# Editing an antibody against a GIY-YIG domain

The binder, an antibody Fv, covers a strand and neighbouring helices on a GIY-YIG domain-containing protein from Bacteroidota. The strand offers backbone hydrogen bonds and acidic side chains, while the helices mix hydrophobic and charged residues. All structures and outcomes here are computed predictions, so real binding may differ.

Target: MYTVYVLHSLVYDKIYIGYTGNLANRLLSHNELSTKGWTVRYRPWDLLYQEEYTSKEEALRRERELKSAQGRVFIRGLLV

Starting design: VH: EVQLQQSGPVLVKPGASVKISCKASGYMVPSGHIHWVRQSNGKSLEWIGRIKIKNGDESYKHNFKDKASLTVDKSSSTAYMELHSLTSEDSAVYYCARTQFPYWGQGTTLTVSS VL: QAVVTQESALTTSPGETVTLTCRSSTGFVSYPPALNWVQEKPDHLFTGLIAGASLHLPGVPARFSGSLIGDKAALTITGAQTEDEAIYFCALVRKGNSVFGGGTKLTVL

Modelled complex:
């Protein structure tokens, strides 16, 4: 099972889109355990949206779709 | 799979208040907003407002600001809409919906009759 | 306030391509617009189809597509099926509010 997820940083008004096989561990890494990377700079992160897929290929395709202009309009719509 | 379960149909007299519930179940998602929409006369849809599950932040369509009050109980993942000072013109089916309308509740029929 | 306009009814046949349109009286102020398509089937069964004018929502059949044509948004069903008989609403998000069109009743004969 793969999860495509969307995070929102309320303080910095940033959106992060990713996928993972283990959402709980990945959220912990973004918010606490990682010491480097783009998301560390904009903590804390809230989970805003997620979708589940049985294959990695489907999850990757969907992640790309959510990163498109249409996907970002949809995601920003979740915040209003 | 996310499911939205709404409370059952309600019949009340004019002037009453009612409270409609919308419970999110299935996979535990800690974020999201619950939107409320009503359908009158079998076709017309009106957006009423929304509430953020995480912090209870609410927003309303102008004409519903004094008609509706939205709340959320985070521990049970249940959103509520209270409707005030009901008239027969408020008779409709009321829906909750999540994440800009991909998932809708089954609807709650409200009948206001003298 | 914006007024969102849709055809009141359209008829098609199984296998045909049909296009439903959606127009805003104030036009689209951003590209892509925050415009959603929703399907209502009998017994008040509502399902989201398209967001952001063209993004498929989870589980939506590939025969549904969203696009912009001139000053209108379009929902196209390529190879309509009998189960596609429904009412289709477009919703435009403006300044945090959603404005729904009047809905298009699609009949599939």
């Amino acid at each position: 099972m793969y999860t495509v997820y969307v995070l929102h940083s309320l303080v910095y008004d940033k959106i992060y889109i990713g996928y993972t096989g283990n959402l709980a561990n990945r959220l912990l890494s973004h918010n606490e355990l990682s010491t480097k990377g783009w998301t560390v700079r904009y903590r804390p992160w809230d989970l805003l949206y997620q979708e589940e897929y049985t294959s990695k290929e489907e999850a990757l395709r969907r992640e790309r779709e959510l990163k498109s202009a249409q996907g970002r309009v949809f995601i920003r719509g979740l915040l209003v | 799979e996310v499911q939205l379960q709404q409370s059952g149909p309600v019949l009340v007299k004019p002037g009453a208040s009612v409270k409609i519930s919308c419970k999110a179940s299935g996979y535990m998602v800690p974020s999201g907003h619950i939107h409320w929409v009503r359908q009158s006369n079998g076709k017309s849809l009106e957006w009423i407002g929304r509430i953020k599950i995480k912090n209870g932040d609410e927003s309303y369509k102008h004409n519903f600001k004094d008609k509706a009050s939205l709340t959320v109980d985070k521990s049970s993942s249940t959103a509520y809409m209270e409707l005030h000072s009901l008239t027969s013109e408020d008779s409709a089916v009321y829906y909750c919906a999540r994440t800009q309308f991909p998932y809708w509740g089954q609807g709650t029929t409200l009948t206001v009759s003298s | 306030q914006a007024v969102v306009t849709q055809e009141s009814a359209l008829t098609t046949s199984p296998g045909e391509t049909v296009t439903l349109t959606c127009r805003s009286s104030t036009g689209f102020v951003s590209y892509p617009p925050a415009l959603n398509w929703v399907q209502e089937k009998p017994d008040h069964l509502f399902t989201g189809l398209i967001a952001g004018a063209s993004l498929h929502l989870p589980g939506v059949p590939a025969r549904f597509s969203g696009s912009l044509i001139g000053d209108k948004a379009a929902l196209t069903i390529t190879g309509a099926q009998t189960e596609d008989e429904a009412i289709y609403f477009c919703a435009l998000v403006r300044k945090g509010n959603s404005v729904f069109g009047g809905g298009t009743k699609l009949t599939v004969l």

Numbering is sequential along each chain. Binder residues carry VH or VL, and unprefixed residues belong to the target. Each candidate is made from, and compared with, the best design so far, the incumbent.

## VH S31G + VL P32E + VL G52R

What happens when a hydroxyl goes and two charges arrive?

The candidate scores far below the incumbent. Originally, VH S31 hydrogen-bonds to the L47 backbone, VL P32 rests on V73, and VL G52 grazes Q70 and V73. The candidate cannot be placed reliably, and no edit can be singled out.

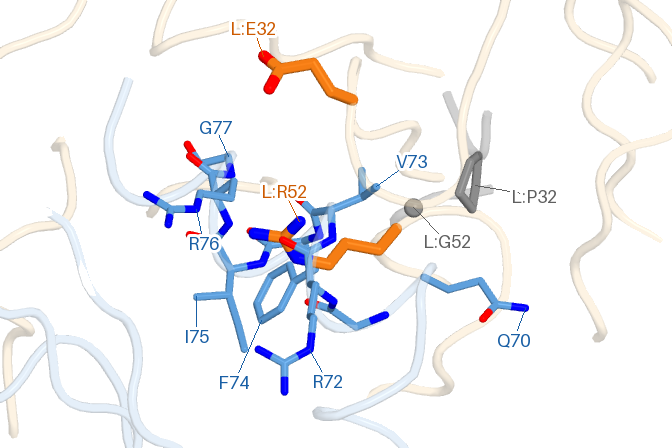
VL G52R and VL P32E are overlaid on the earlier pose near Q70 and V73, with old side chains gray, new ones orange and target residues blue. Only one of the repeated predictions is pictured each time, with dashes for its possible hydrogen bonds; the text counts only contacts that most of the models share.

## VH Y27R + VL H56Y

How does the design fare with one tyrosine removed and another added?

It is predicted to bind far more weakly. In the incumbent, VH Y27 lies against Q50 and the VL H56 backbone hydrogen-bonds to R62. With no dependable new pose, the contacts cannot explain the drop.

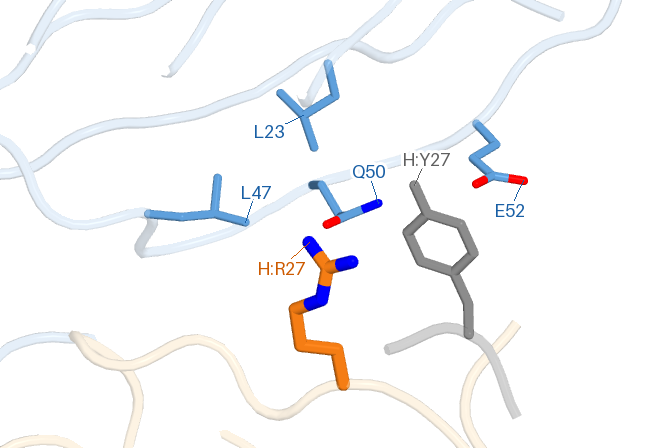
VH Y27R is overlaid on the earlier pose near L47 and Q50.

## VL L55F

What does an aromatic ring do in place of this leucine?

The candidate is predicted to bind more tightly and becomes the incumbent. Leucine touches R62, E65 and F74; phenylalanine keeps these and adds L66, Q70 and G71. The broader ring probably fills this helical patch better. Strand contacts also rearrange: VH P102 reaches Y49, while VH S31 loses its bond to L47.

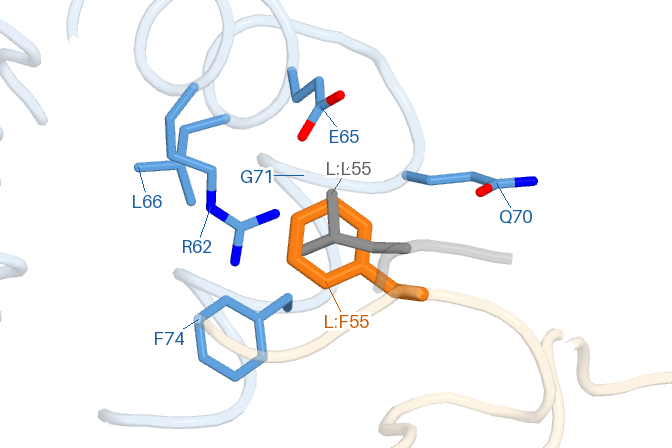
VL L55F appears among R62, E65, L66, Q70, G71 and F74.

## VH M28F + VH H33Y + VH Q100A

What follows from two aromatic substitutions and a trimmed glutamine?

The candidate scores level with the incumbent, which stays. VH position 28 has no steady contact either way, and VH position 33 still skims L78, L79 and V80. VH A100 loses the glutamine's hydrogen bond to the F74 backbone and its packing against F74 and G77, so these may be dispensable or compensated.

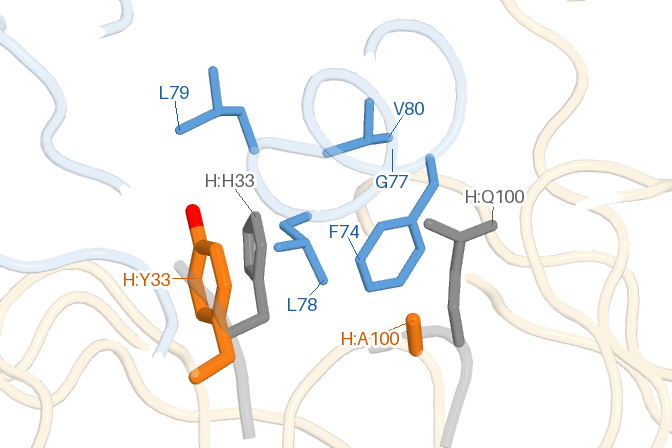
VH Q100A and VH H33Y are shown with F74, G77, L78, L79 and V80.

## VH P102M + VL F55K

How do two flexible side chains compare with two rings?

Predicted binding is far weaker. VH M102 keeps the proline's contact with Y49. VL K55 forms a salt bridge with E65, but sits near positive R62 and abandons L66, Q70, G71 and F74. The pose shifts, and VH K54 loses its salt bridge with D46. Lost packing and repulsion plausibly outweigh the new charge pair, though neither edit is isolated.

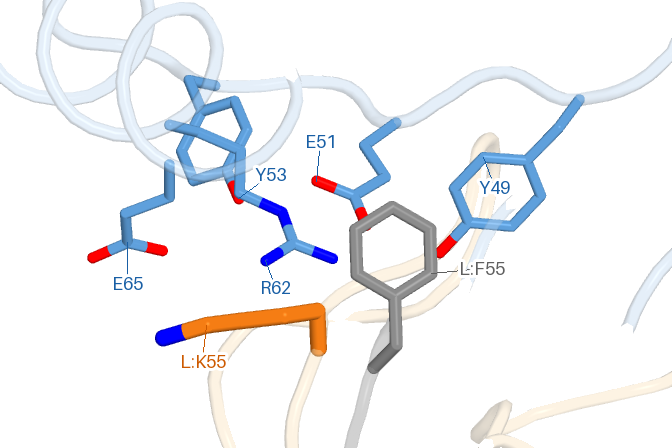
VL F55K is shown near R62 and E65, with the old binder overlaid on the new pose.

## VL P32D

Does it matter if this proline becomes an acid?

Predicted binding is about unchanged, and the edit is not kept. Aspartate gives up the proline's contact with V73, but VL Y31 now meets that valine, perhaps compensating.

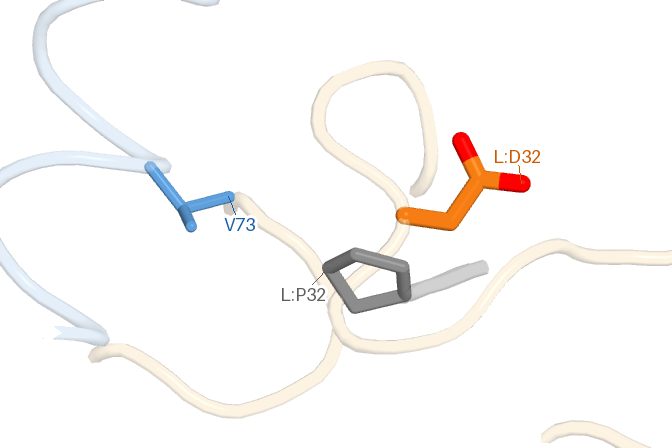
VL P32D is shown with V73.

## VH S31L + VL F55R

Where do leucine and arginine leave the design?

They leave it scoring far below the incumbent, with no trustworthy pose. VH S31 only brushes D46, L47 and L48 beforehand, whereas VL F55 is well seated. Replacing that ring with a positive charge beside R62 is a plausible but unproven cause.

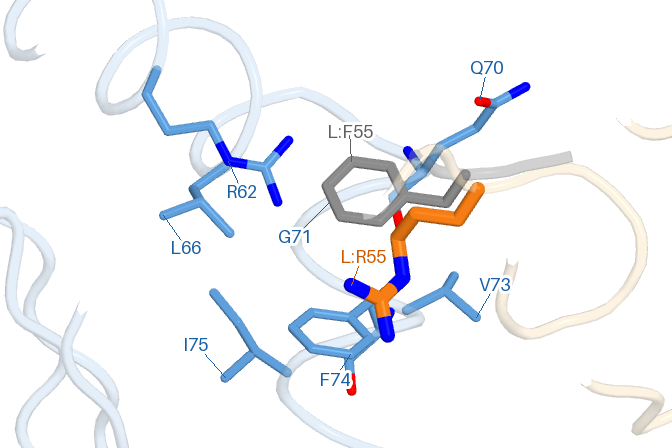
VL F55R is overlaid on the earlier pose near R62, L66 and F74.

## VH G32Q + VL A34L

What comes of enlarging two small residues?

The candidate scores above the incumbent and replaces it. Where glycine only grazes L48 and L78, VH Q32 hydrogen-bonds to the L48 backbone. VL L34 reaches G77 and V80, whereas alanine has no steady partner. An amide suits an exposed strand backbone and leucine suits a nonpolar surface, so either may help, despite lost contacts at Y49, Q50 and E52.

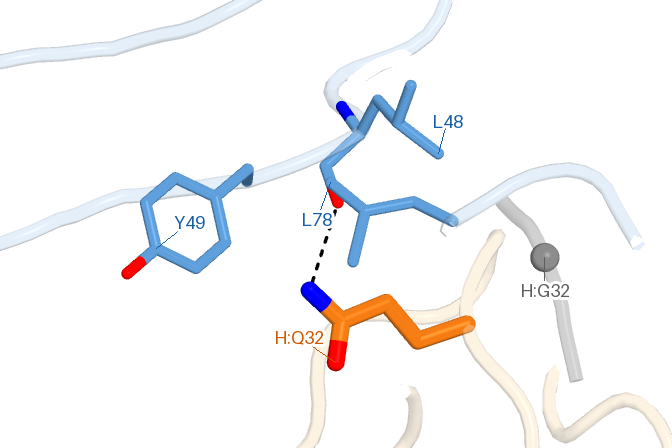
VH G32Q is shown with L48, Y49 and L78.

## VL G52R

What does this arginine do on its own?

The candidate is predicted to bind far more weakly. Glycine lies just within reach of V73, and with arginine no reliable pose emerges. There may be too little room, or the loop may need glycine's backbone freedom.

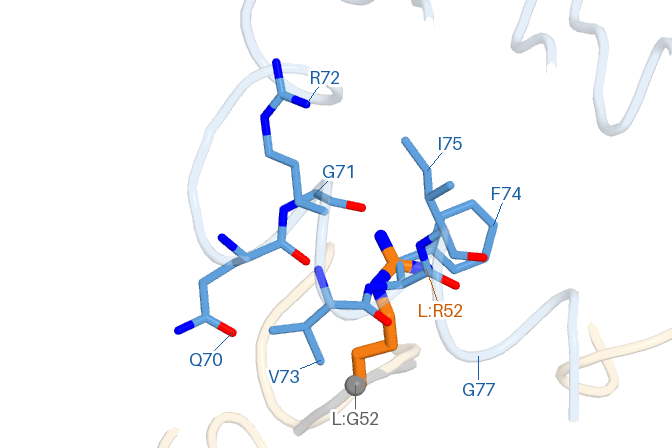
VL G52R is overlaid on the earlier pose near Q70, V73 and F74.

## VH S31E + VL P33Y + VL S54N

How do an acid, a tyrosine and an amide fare together?

They score far below the incumbent. VH E31 loses the serine's bond to the L47 backbone, which the incumbent has regained, and brings negative charge close to D46. VL Y33 loses a light touch on V73, while VL N54 still skims Q70. Repulsion from D46 may contribute, but is not isolated.

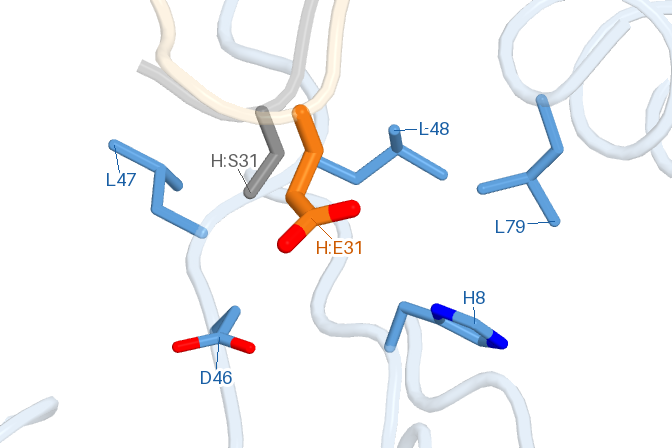
VH S31E is shown near D46, L47 and L48.

## VL P33L

What changes when leucine replaces this proline?

The candidate scores about the same, so the incumbent stays. Both residues merely brush V73, and neighbouring VL P32 loses its contact there at no evident cost.

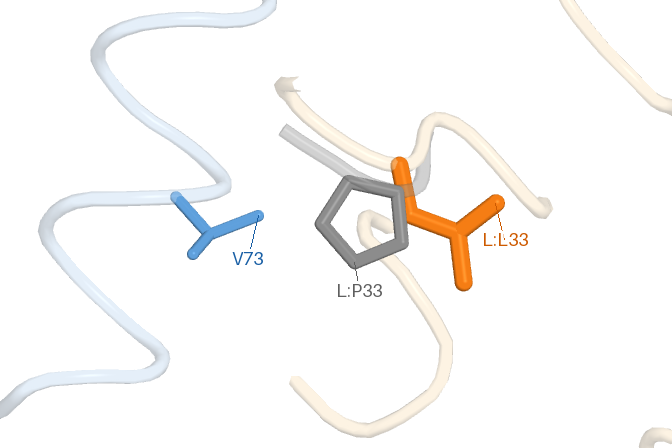
VL P33L appears beside V73.

## VL F55H

How does histidine's ring compare with phenylalanine's?

Binding is predicted to be far weaker. Histidine hydrogen-bonds to R62 and retains L66, G71 and F74, but no longer lies against E65 or Q70. The new bond apparently cannot make up for a smaller, more polar ring.

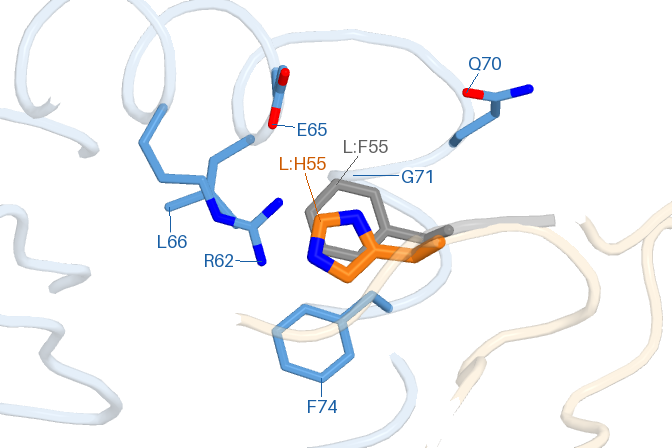
VL F55H is shown with R62, L66, G71 and F74.

## VL P33N + VL F55L

What if the original leucine returns alongside an asparagine?

This candidate scores far below the incumbent. VL L55 keeps only E65 and F74 from the ring's contacts, and VL N33 loses the proline's slight touch on V73. The result agrees with the earlier preference for phenylalanine over leucine, although asparagine may add to the loss.

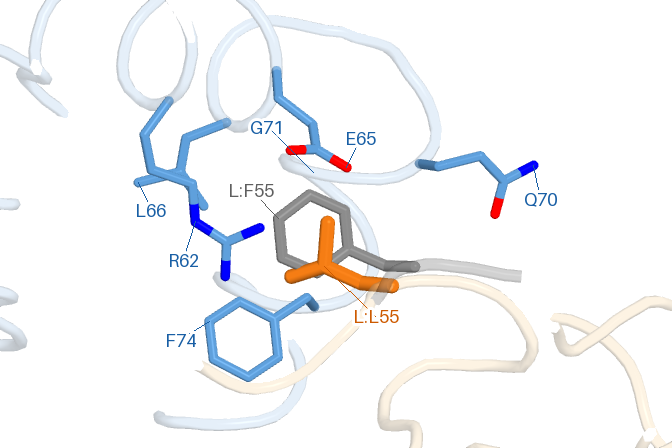
VL F55L is shown with E65, L66 and F74.

## VL F55V + VL R94P

What is the effect of valine paired with proline?

The pair is predicted to bind far more weakly. VL V55 reaches only Q70 and F74, and VL P94 loses the arginine's glancing contact with V80. Valine is probably too short to span the patch, though proline could also disturb its own loop.

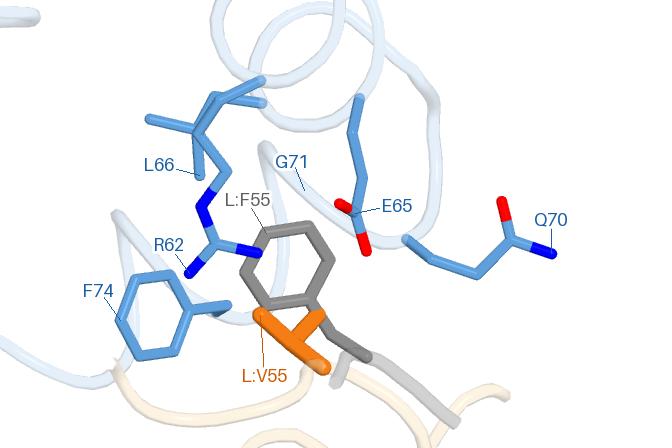
VL F55V is shown with R62, Q70 and F74.

## VH V29Y + VH K54R + VL H56R

How does the design respond to a tyrosine and two arginines?

It is predicted to bind more tightly, and all three edits carry forward. VH Y29 extends the valine's contacts with L47 and L48 to Y49 and Q50, and hydrogen-bonds to Q50. VH R54 keeps the D46 salt bridge and adds contact with L10. VL R56 preserves the backbone bond to R62. Nearby, VH S31 switches its hydrogen bond from L47 to D46. Fuller coverage of the strand may explain the gain, but the credit cannot be divided.

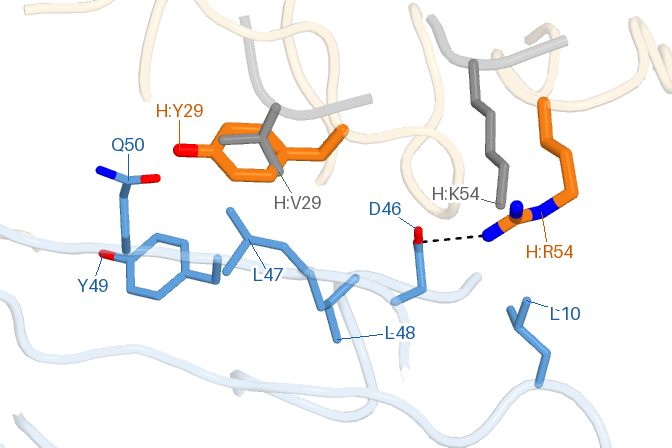
VH V29Y and VH K54R are shown with L10 and D46 through Q50.

## VH S31L

What does this leucine do without an accompanying edit?

The candidate scores on a par with the incumbent and is not adopted. Serine's hydrogen bond to D46 gives way to packing against H8, D46, L48 and L79, while VH H33 leaves V80 and VH R54 leaves L10. Gains and losses seem to cancel.

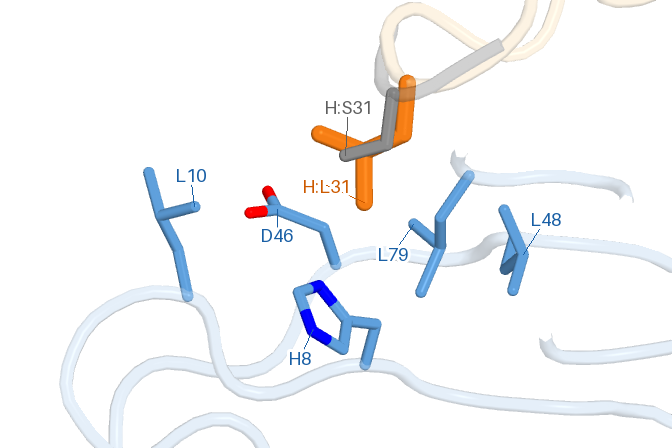
VH S31L appears among H8, D46, L48 and L79.

## VH T99I + VL A51M + VL S54Y

What results from three bulkier side chains facing the helices?

The candidate is predicted to bind more weakly. Each position keeps its partner: L78 for VH I99, F74 for VL M51 and Q70 for VL Y54. VH H33 gains L79, but VH Q100 loses its bond to the F74 backbone. Crowding is possible, though the contacts give no clear cause.

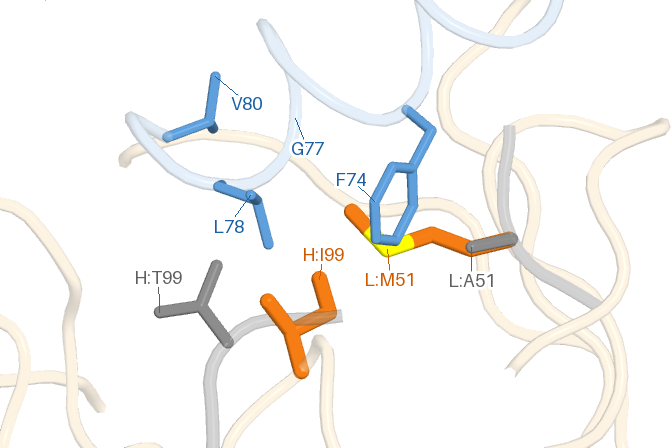
VH T99I and VL A51M are shown near F74 and L78.

## VH V29Y + VH G32Q + VH K54R + VL A34L + VL L55F + VL H56R

The best design overall carries these six edits and scores far above the start, with a confidently modelled interface.

Final design: VH: EVQLQQSGPVLVKPGASVKISCKASGYMYPSQHIHWVRQSNGKSLEWIGRIKIRNGDESYKHNFKDKASLTVDKSSSTAYMELHSLTSEDSAVYYCARTQFPYWGQGTTLTVSS VL: QAVVTQESALTTSPGETVTLTCRSSTGFVSYPPLLNWVQEKPDHLFTGLIAGASFRLPGVPARFSGSLIGDKAALTITGAQTEDEAIYFCALVRKGNSVFGGGTKLTVL

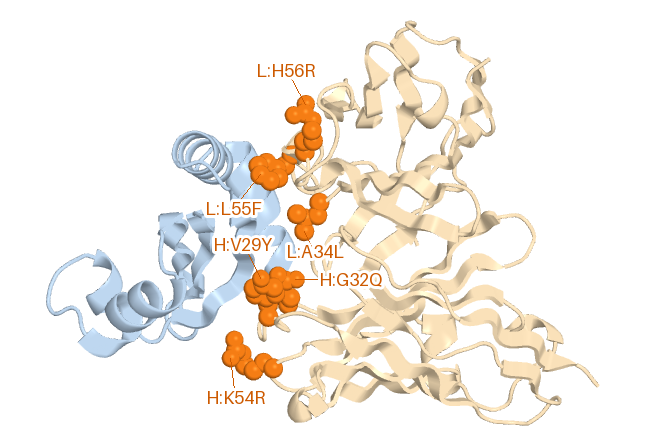
The whole complex shows the target in pale blue and the binder in pale orange, with changed side chains as orange spheres.

The predictions most clearly favor phenylalanine at VL 55, spanning R62, E65, L66, G71 and F74. Every candidate that replaces it, whether with an aliphatic, polar or positive residue, scores far lower.

Along the strand, they favor tyrosine at VH 29, glutamine at VH 32 bonding to the L48 backbone, and a positive residue at VH 54 facing D46. Leucine at VL 34 adds nonpolar contact with G77 and V80. Support for these choices comes from combined edits. VH 31 accepts serine or leucine, and VL 32 and VL 33 tolerate some change.

The predictions disfavor arginine in place of VL G52 and, less certainly, an acid at VH 31 beside D46 or combined extra bulk at VH 99, VL 51 and VL 54.